User: The target is an ACT domain-containing protein from Acidithiobacillus.

Target sequence: MDSLDCDALPEQIITLIVRDEPGTLFLISSVFSNRGISMRSIHLHEEPVLRHGLSCTRLVIRFFGEDGRKKIISRLLSRLDCVIESSVSG

Starting antibody Fv, numbered sequentially along each chain: VH: QVQLEQSGAEVKKPGSSVKVSCKASGPNAISLPISWVRQAPGQGLEWMGRIAILYGLANYAQKFQGRVTFTADKSTATSYMELRSLKSEDTAVYYCARLPLTYGESDKAVWGLGTTVTVSS VL: DIVMTQSPLSLPVIPGEPASISCRSSQSLLISNGTNKLDWYLQKPGQSPQLLIYLAEYRASGVPDRFSGSGSGTDFTLTISRVEAEDVGVYYCLQYLQYPPRTFGGGTKLEIK

The predicted pose of the binder on its target:
């Protein structure tokens, strides 16, 4: 029924810097899950990143959605205290 | 919708300990961390720390390191805050809360009603 | 630790008039997508705190549009365009860029004259 919806939606990219602690990926994925959005991919950069003296990890997330949906998701992710940086283009 | 239900008021003597409970109910009750915040009479809010119930991982403000312990029971979705070696300065209302509001709930932060702990001889 | 400084400590207001509360952080709370990791809370007399504004500028669900948040980086303002009697209480800002600890401002008590 809804296969055409996926084909009609552009692919979006969000890049995050997140705290390197247990449960971070669960919290991030839950933002997508609760809004019924499938992530197409998650890429974790292996090299740790320091931000504000904290050990962090870079994530690149791809999903289908309109630009307005991307802005909403980026805002919701920013509410998570594990998210230190969020950009809407790479 | 998520609710946080706290244990009742406590009166304690100096040198003793207190253990306050915070039961989460509603969707995803154990998947979100719980913060503990206190407020002495006539004073502002003071963040004590947080616990990730699902993982049992706690972070404490340096002021409370060594005196406070957070624990959790995943099966009942309950977080516990134990404060030891009580002093009169520990008289306060102790809140549990979800701060900041997280995943999927674009709603408000959730706070318990508070537990009054009075430390007097 | 990030220090949060609020002013004024007490704010008497005549109903119907505007009010403005300042919060200043010792470090920038701005992140790369242009948002600031700062919330505003109201604690009404005898109640638990309630969220008013998140990410410095967005009203929480059910918050009247007379409340607005502004500012970026280190300087933030909560504005009430027309104070009502029900707005009485203590207002707190909270940073959540860093923990442990997360830090609250010292509070601003809004009173009706």
């Amino acid at each position: 029924m809804d296969s055409l919806d996926c084909d009609a939606l552009p692919e979006q990219i969000i890049t995050l810097i997140v705290r390197d602690e247990p449960g971070t990926l669960f919290l991030i994925s839950s933002v997508f899950s609760n809004r019924g959005i499938s992530m197409r991919s998650i890429h974790l950069h292996e090299e740790p990143v320091l931000r504000h003296g904290l050990s962090c990890t870079r994530l690149v997330i791809r999903f289908f959605g309109e630009d307005g949906r991307k802005k909403i998701i980026s805002r919701l992710l920013s509410r998570l205290d594990c998210v230190i940086e969020s950009s809407v283009s790479g | 919708q998520v609710q946080l239900e706290q244990s009742g008021a406590e009166v304690k003597k100096p040198g003793s300990s207190v253990k306050v409970s915070c039961k989460a109910s509603g969707p995803n009750a154990i998947s979100l961390p719980i913060s503990w915040v206190r407020q002495a009479p006539g004073q502002g809010l003071e963040w004590m720390g947080r616990i990730a119930i699902l993982y049992g991982l706690a972070n404490y403000a340096q002021k409370f390191q060594g005196r406070v312990t957070f624990t959790a029971d995943k099966s009942t979705a309950t977080s516990y805050m134990e404060l030891r070696s009580l002093k009169s300065e520990d008289t306060a209302v102790y809140y549990c809360a979800r701060l900041p509001l997280t995943y999927g709930e674009s709603d408000k932060a959730v706070w318990g009603l508070g537990t009054t702990v009075t430390v007097s001889s | 630790d990030i220090v949060m400084t609020q002013s004024p400590l007490s704010l008497p207001v005549i109903p119907g008039e505007p009010a403005s509360i300042s919060c200043r952080s010792s470090q920038s709370l701005l992140i790369s997508n242009g948002t600031n990791k700062l919330d505003w809370y109201l604690q009404k007399p005898g109640q638990s705190p309630q969220l008013l504004i998140y990410l410095a500028e967005y009203r929480a669900s059910g918050v009247p549009d007379r409340f607005s948040g502004s500012g970026s980086g280190t300087d933030f303002t909560l504005t009430i365009s027309r104070v009502e009697a029900e707005d009485v209480g203590v207002y707190y800002c909270l940073q959540y860029l860093q923990y442990p600890p997360r830090t609250f401002g010292g509070g601003t008590k809004l009173e009706i004259k």

Advisor: All structures and binding outcomes here are computed predictions, and none is an experimental measurement.

User: Where does heavy-chain D107S + light-chain L55N + light-chain L97I land relative to the starting sequence?

Advisor: Far below it in predicted binding. In the parent, light-chain Leu55 in CDR-L2 lies against the target's helical Arg75, Ser78 and Arg79, light-chain Leu97 meets target His52, and heavy-chain Asp107 grazes target Arg79. The mutant cannot be placed reliably on the target. Polar asparagine may be a poor replacement for leucine against that helix, but no single substitution can be blamed.

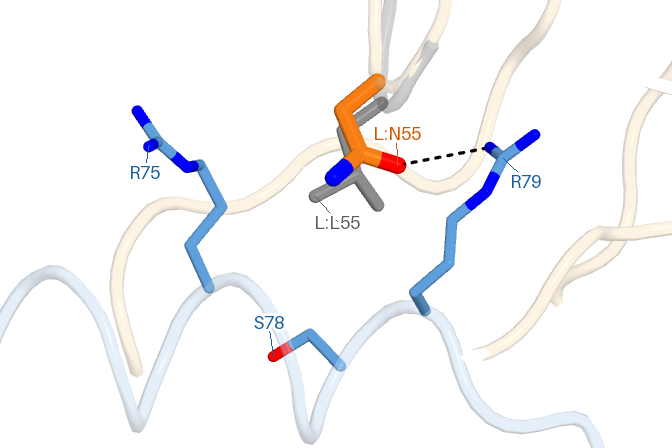
Light-chain L55N near target Arg75, Ser78 and Arg79, with the old side chain gray, the new one orange and target residues blue. Here and below, any dashes link polar atoms that lie close in one sampled model; the description keeps to bonds found in a majority of the models.

User: Does light-chain Y58F improve affinity?

Advisor: No, predicted affinity is steady, and the parent sequence stays. Either ring at this CDR-L2 position rests against target Arg75, so the hydroxyl seems dispensable.

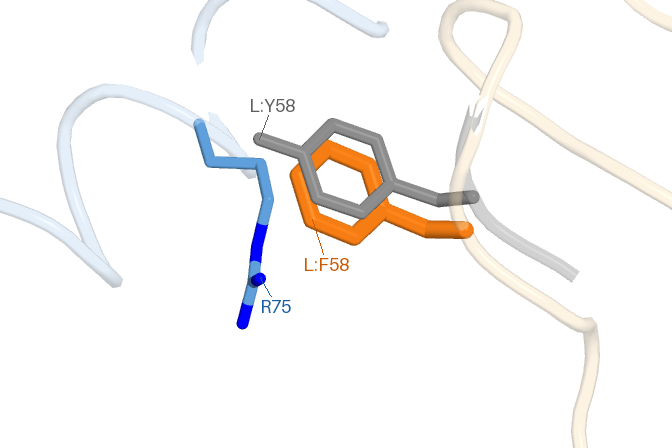
Light-chain Y58F beside target Arg75.

User: Heavy-chain S106T would impair recognition of the target. True?

Advisor: Not true; predicted recognition is about the same, and the parent is kept. The backbone of Ser106 in CDR-H3 hydrogen-bonds to target Arg79, whereas threonine makes no lasting contact. That bond may contribute little.

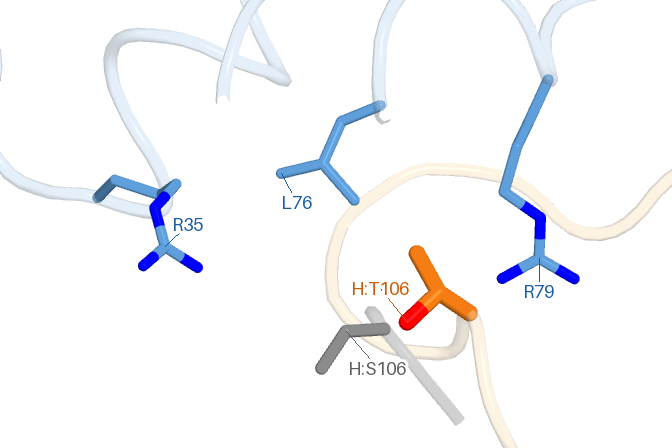
Heavy-chain S106T with target Arg35, Leu76 and Arg79.

User: How does heavy-chain L99Q + light-chain Y58F + light-chain Y96F compare with the parent?

Advisor: It is predicted to bind better and becomes the parent sequence. Heavy-chain Leu99 in CDR-H3 only brushes target Asp81, while glutamine's amide can hydrogen-bond to the backbone of target Arg79. Light-chain Phe58 and Phe96 keep the tyrosines' contacts with target Arg75 and Arg79, respectively. Light-chain Ser32 and Asn33 also gain hydrogen bonds to the target's strand at Glu85 and Ser86. Since Y58F alone is neutral, the gain probably involves one or both of the other substitutions.

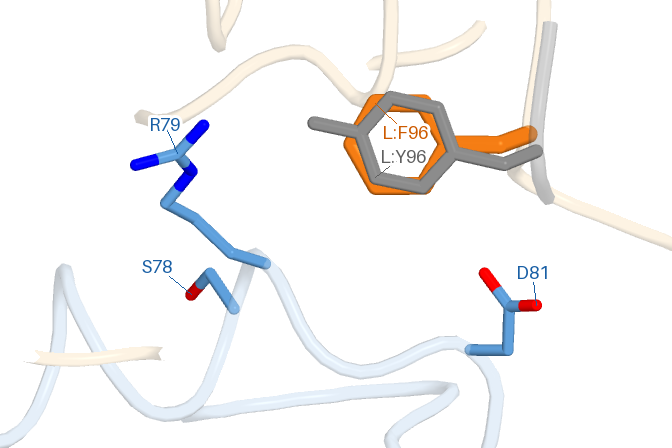
Light-chain Y96F with target Ser78, Arg79 and Asp81.

User: Is affinity higher with light-chain Y54N?

Advisor: No, predicted affinity drops, so the substitution is left behind. This framework tyrosine lies against target Arg79. Asparagine keeps contact and adds a hydrogen bond, but heavy-chain Asp107 loses its backbone bond to that arginine, and light-chain Ser32 loses its bonds to target Glu85. A broad ring may support the arginine better than a small amide does.

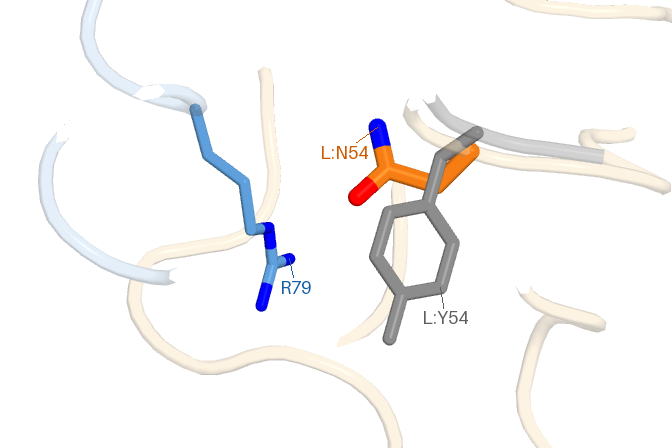
Light-chain Y54N beside target Arg79.

User: Would light-chain T35D weaken recognition?

Advisor: No, recognition is predicted to improve, and this mutant becomes the parent. Thr35 in CDR-L1 hardly reaches target Ser78. Aspartate sits against it and forms a hydrogen bond, while light-chain Ser32 gains a backbone-to-backbone bond with target Ser86. A carboxylate is a good acceptor for a serine hydroxyl, and it plausibly steadies this loop against the target.

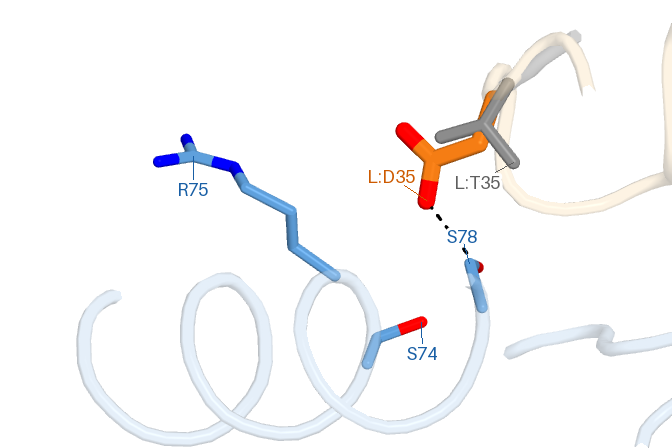
Light-chain T35D with target Ser74, Arg75 and Ser78.

User: Where does light-chain L97K + light-chain Y99E fall?

Advisor: Below the parent in predicted binding, so neither is kept. In CDR-L3, Leu97 only skims target His52 and Ile84, and lysine finds no stable partner. Tyr99 hydrogen-bonds to target Arg19 and Glu21 and lies against Arg19 and Asp81. Glutamate replaces this with a salt bridge to Arg19, but brings negative charge close to Asp81. Repulsion and the missing ring may outweigh the bridge, though the lysine could also contribute.

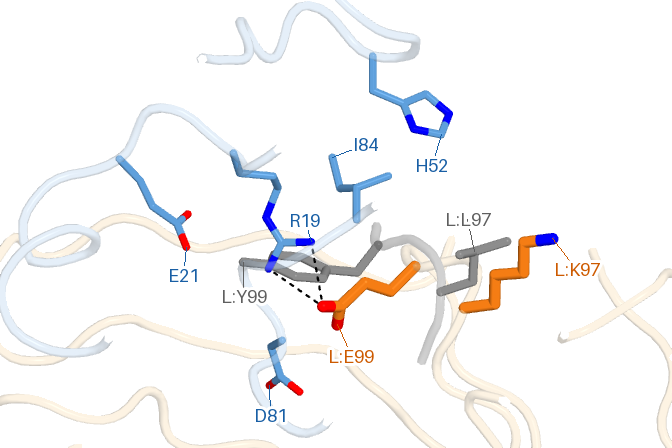
Light-chain Y99E and L97K with target Arg19, Glu21, His52, Asp81 and Ile84.

User: Does heavy-chain Y103P + light-chain F96Y + light-chain Y99E raise affinity?

Advisor: No, predicted affinity falls sharply, and the parent stands. Heavy-chain Tyr103 in CDR-H3 contacts target Ser30 and Asn34, whereas proline meets Leu76 instead. Light-chain Tyr96 retains the contact with target Arg79, and light-chain Glu99 again pairs with target Arg19 while crowding the like-charged Asp81. Light-chain Ile31 and Ser32 also lose contacts with target Glu85. Losing the rings at heavy-chain 103 and light-chain 99 may be costly, but their effects are not separated.

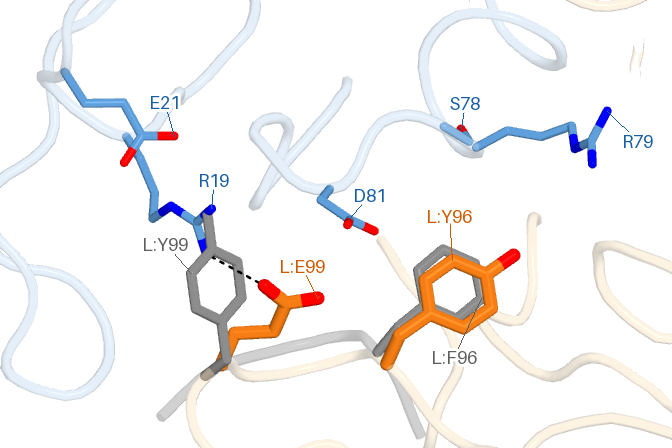
Light-chain Y99E and F96Y with target Arg19, Glu21, Ser78, Arg79 and Asp81.

User: Heavy-chain Q99L + heavy-chain T102D + light-chain Y99M would impair recognition. True?

Advisor: True, predicted recognition suffers, and the parent is unchanged. Heavy-chain Gln99 only grazes target Leu80 and Asp81 in this parent, and leucine makes no persistent contact. Heavy-chain Thr102 touches target Leu76, an unpromising partner for aspartate, which loses the contact. Light-chain Met99 gives up tyrosine's bonds and packing, merely brushing target Leu54. Any of these losses could matter.

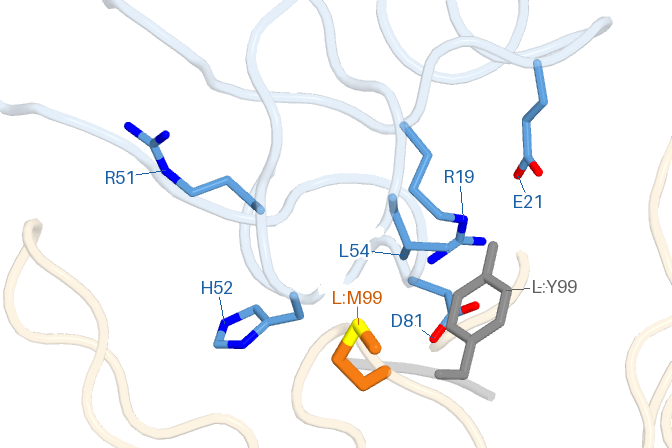
Light-chain Y99M with target Arg19, Glu21, Arg51, His52, Leu54 and Asp81.

User: Where does light-chain L97Y + light-chain R102K land?

Advisor: Above the parent in predicted binding, and both are carried forward. In CDR-L3, Tyr97 settles against target His52, which leucine scarcely reaches, and Lys102 preserves arginine's salt bridge to target Asp81. That aspartate also gains a salt bridge from heavy-chain Arg50 and a hydrogen bond to its backbone from light-chain Tyr99, although Tyr99 loses its bond to target Glu21. The slimmer lysine may leave room for other partners around Asp81, but the credit belongs to the pair.

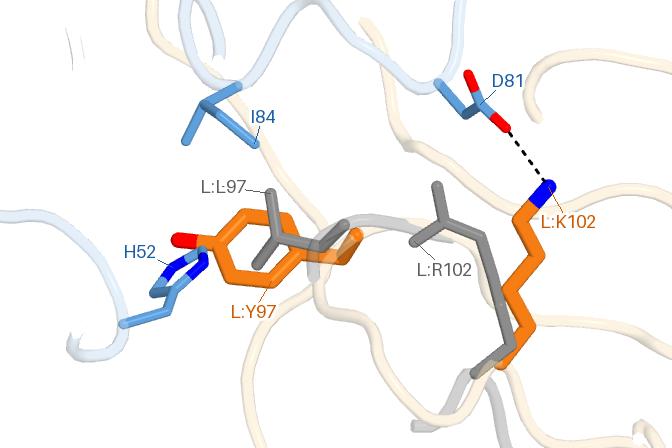
Light-chain R102K and L97Y with target His52, Asp81 and Ile84.

User: Does affinity improve with light-chain S32F + light-chain K37L?

Advisor: No, predicted affinity drops steeply, and both are discarded. In CDR-L1, Ser32 hydrogen-bonds to target Glu85 and touches Ser87, while Lys37 bonds to the backbone of target Ser78, Leu80 and Val83. The mutant yields no trustworthy bound arrangement. Leucine cannot donate hydrogen bonds to those carbonyls as lysine does, and phenylalanine may be too bulky beside the strand.

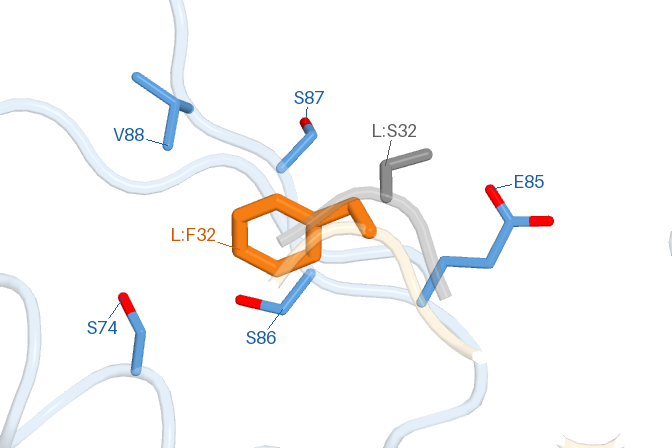
Light-chain S32F with target Ser74, Glu85, Ser86, Ser87 and Val88.

User: Light-chain S32A would harm recognition. Is that so?

Advisor: No, predicted recognition holds level, and the parent keeps serine. Alanine loses the side-chain hydrogen bond to target Glu85 but retains the backbone bond and the contact with target Ser87. The hydroxyl therefore looks optional, suggesting that the previous mutant suffers from added bulk, the missing lysine, or both.

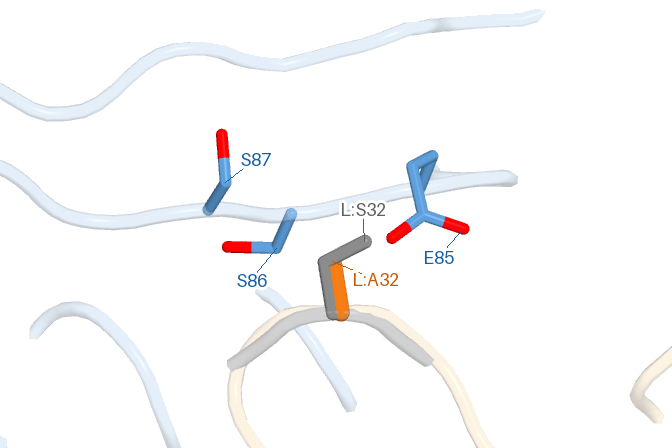
Light-chain S32A with target Glu85, Ser86 and Ser87.

User: How does light-chain Y97F + light-chain K102R fare against the parent?

Advisor: It is predicted to bind less well, so Tyr97 and Lys102 stay. Phe97 still meets target His52, and Arg102 still forms a salt bridge with target Asp81. However, heavy-chain Arg50 and light-chain Phe96 lose their hold on Asp81, while light-chain Tyr99 regains its bond to target Glu21. This fits the idea that lysine shares Asp81 more readily, though the lost hydroxyl may also count.

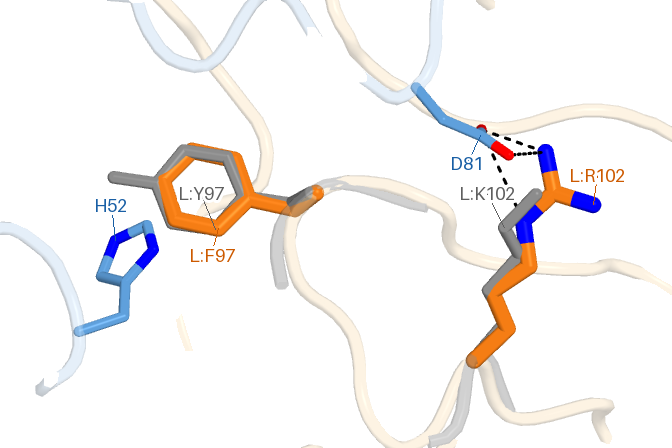
Light-chain Y97F and K102R with target His52 and Asp81.

User: Does light-chain Y54W + light-chain F96W + light-chain Y99M strengthen binding?

Advisor: No, predicted binding is much weaker, and none is retained. Trp54 keeps the contact with target Arg79 and adds Arg75. Trp96 only skims target Ser78 through Asp81, where phenylalanine sits snugly against Arg79 and Asp81. Met99 keeps a backbone bond to target Arg19 and touches Asp81, but lacks tyrosine's side-chain hydrogen bonding. Heavy-chain Arg50 also loses its bridge to Asp81. Larger rings and a missing hydroxyl may together unsettle this crowded region.

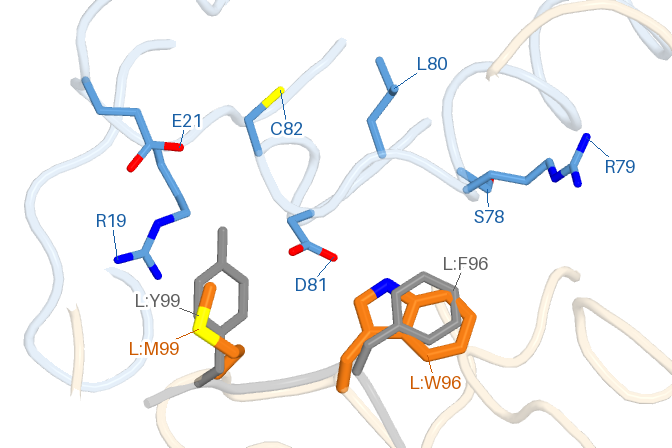
Light-chain Y99M and F96W with target Arg19, Glu21, Ser78, Arg79, Leu80, Asp81 and Cys82.

User: Heavy-chain R50Y + heavy-chain Y103V + light-chain I31F would impair recognition. True?

Advisor: True, and the predicted loss is large, so the parent remains. Heavy-chain Arg50 in CDR-H2 forms salt bridges with target Glu21 and Asp81, despite lying near the like-charged Arg19; neutral tyrosine merely touches Asp81. Heavy-chain Val103 trades target Asn34 for Leu76. Light-chain Phe31 extends isoleucine's contact with target Glu85 to Ser78 and Ile84, but neighboring light-chain Ser32 loses its bonds to Glu85. The extra packing apparently cannot offset the combined losses.

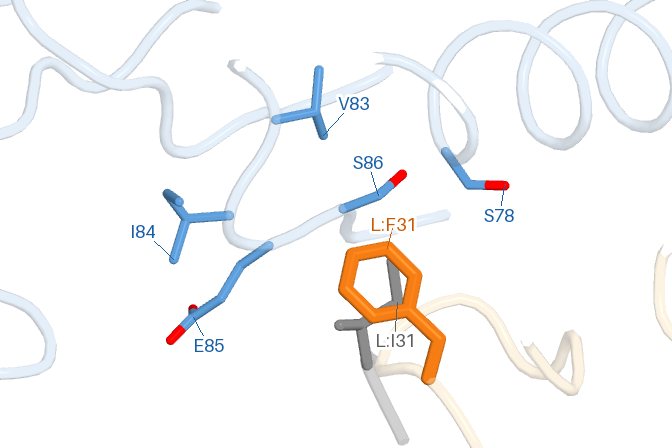
Light-chain I31F with target Ser78, Val83, Ile84, Glu85 and Ser86.

User: Where does heavy-chain R50G + light-chain Y54I land?

Advisor: Below the parent in predicted binding, and neither is adopted. Glycine removes the salt bridges to target Glu21 and Asp81, and light-chain Phe96 and Lys102 sit less closely against Asp81. Light-chain Ile54 still touches target Arg79, but without a ring. The lost charge is a plausible cause, although the substitutions are not tested apart.

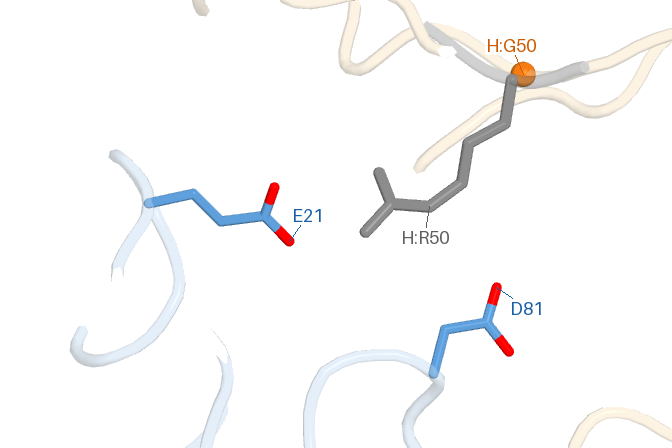
Heavy-chain R50G with target Glu21 and Asp81.

User: Which sequence is best overall?

Advisor: The one combining heavy-chain L99Q with light-chain T35D + Y58F + Y96F + L97Y + R102K. It is predicted to bind far better than the start, with a confidently modelled interface.

Final sequence: VH: QVQLEQSGAEVKKPGSSVKVSCKASGPNAISLPISWVRQAPGQGLEWMGRIAILYGLANYAQKFQGRVTFTADKSTATSYMELRSLKSEDTAVYYCARQPLTYGESDKAVWGLGTTVTVSS VL: DIVMTQSPLSLPVIPGEPASISCRSSQSLLISNGDNKLDWYLQKPGQSPQLLIYLAEFRASGVPDRFSGSGSGTDFTLTISRVEAEDVGVYYCLQFYQYPPKTFGGGTKLEIK

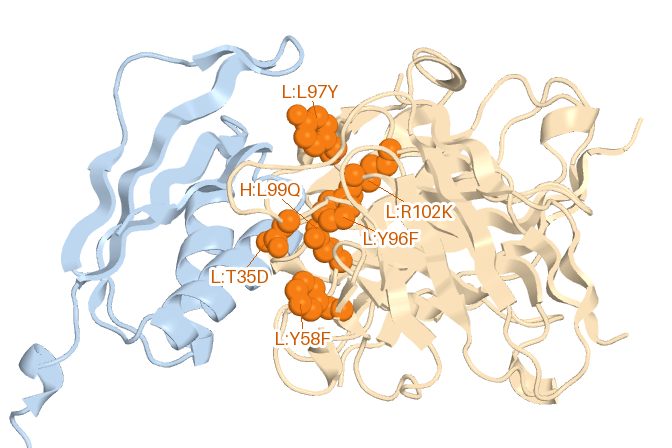
The whole final complex, with the target pale blue, the binder pale orange and side chains that differ from the start as orange spheres.

User: What does this target want from a binder?

Advisor: The predictions favor a binder that surrounds target Ser78, Arg79 and Asp81. Along the target helix, they favor light-chain Tyr54, Leu55 and Phe96 against Arg79, either tyrosine or phenylalanine at light-chain 58 against Arg75, and light-chain Asp35 accepting a hydrogen bond from Ser78. Hydrogen-bond donors, heavy-chain Gln99 and light-chain Lys37, suit the target backbone nearby.

Target Asp81 pairs with positive charge from light-chain Lys102 and heavy-chain Arg50, which also reaches Glu21. Tyrosines suit light-chain 99 beside target Arg19, light-chain 97 beside His52 and heavy-chain 103 beside Asn34. The target strand around Glu85 and Ser86 is held by light-chain Asn33 and a small residue at light-chain 32.

The predictions disfavor asparagine at light-chain 54 and, on evidence from combined substitutions only, negative charge near target Asp81, removal of heavy-chain Arg50 or light-chain Lys37 or Tyr99, and bulkier rings at light-chain 31, 32 or 96. A new hydrogen bond or salt bridge is no guarantee of better predicted binding when neighboring contacts are lost.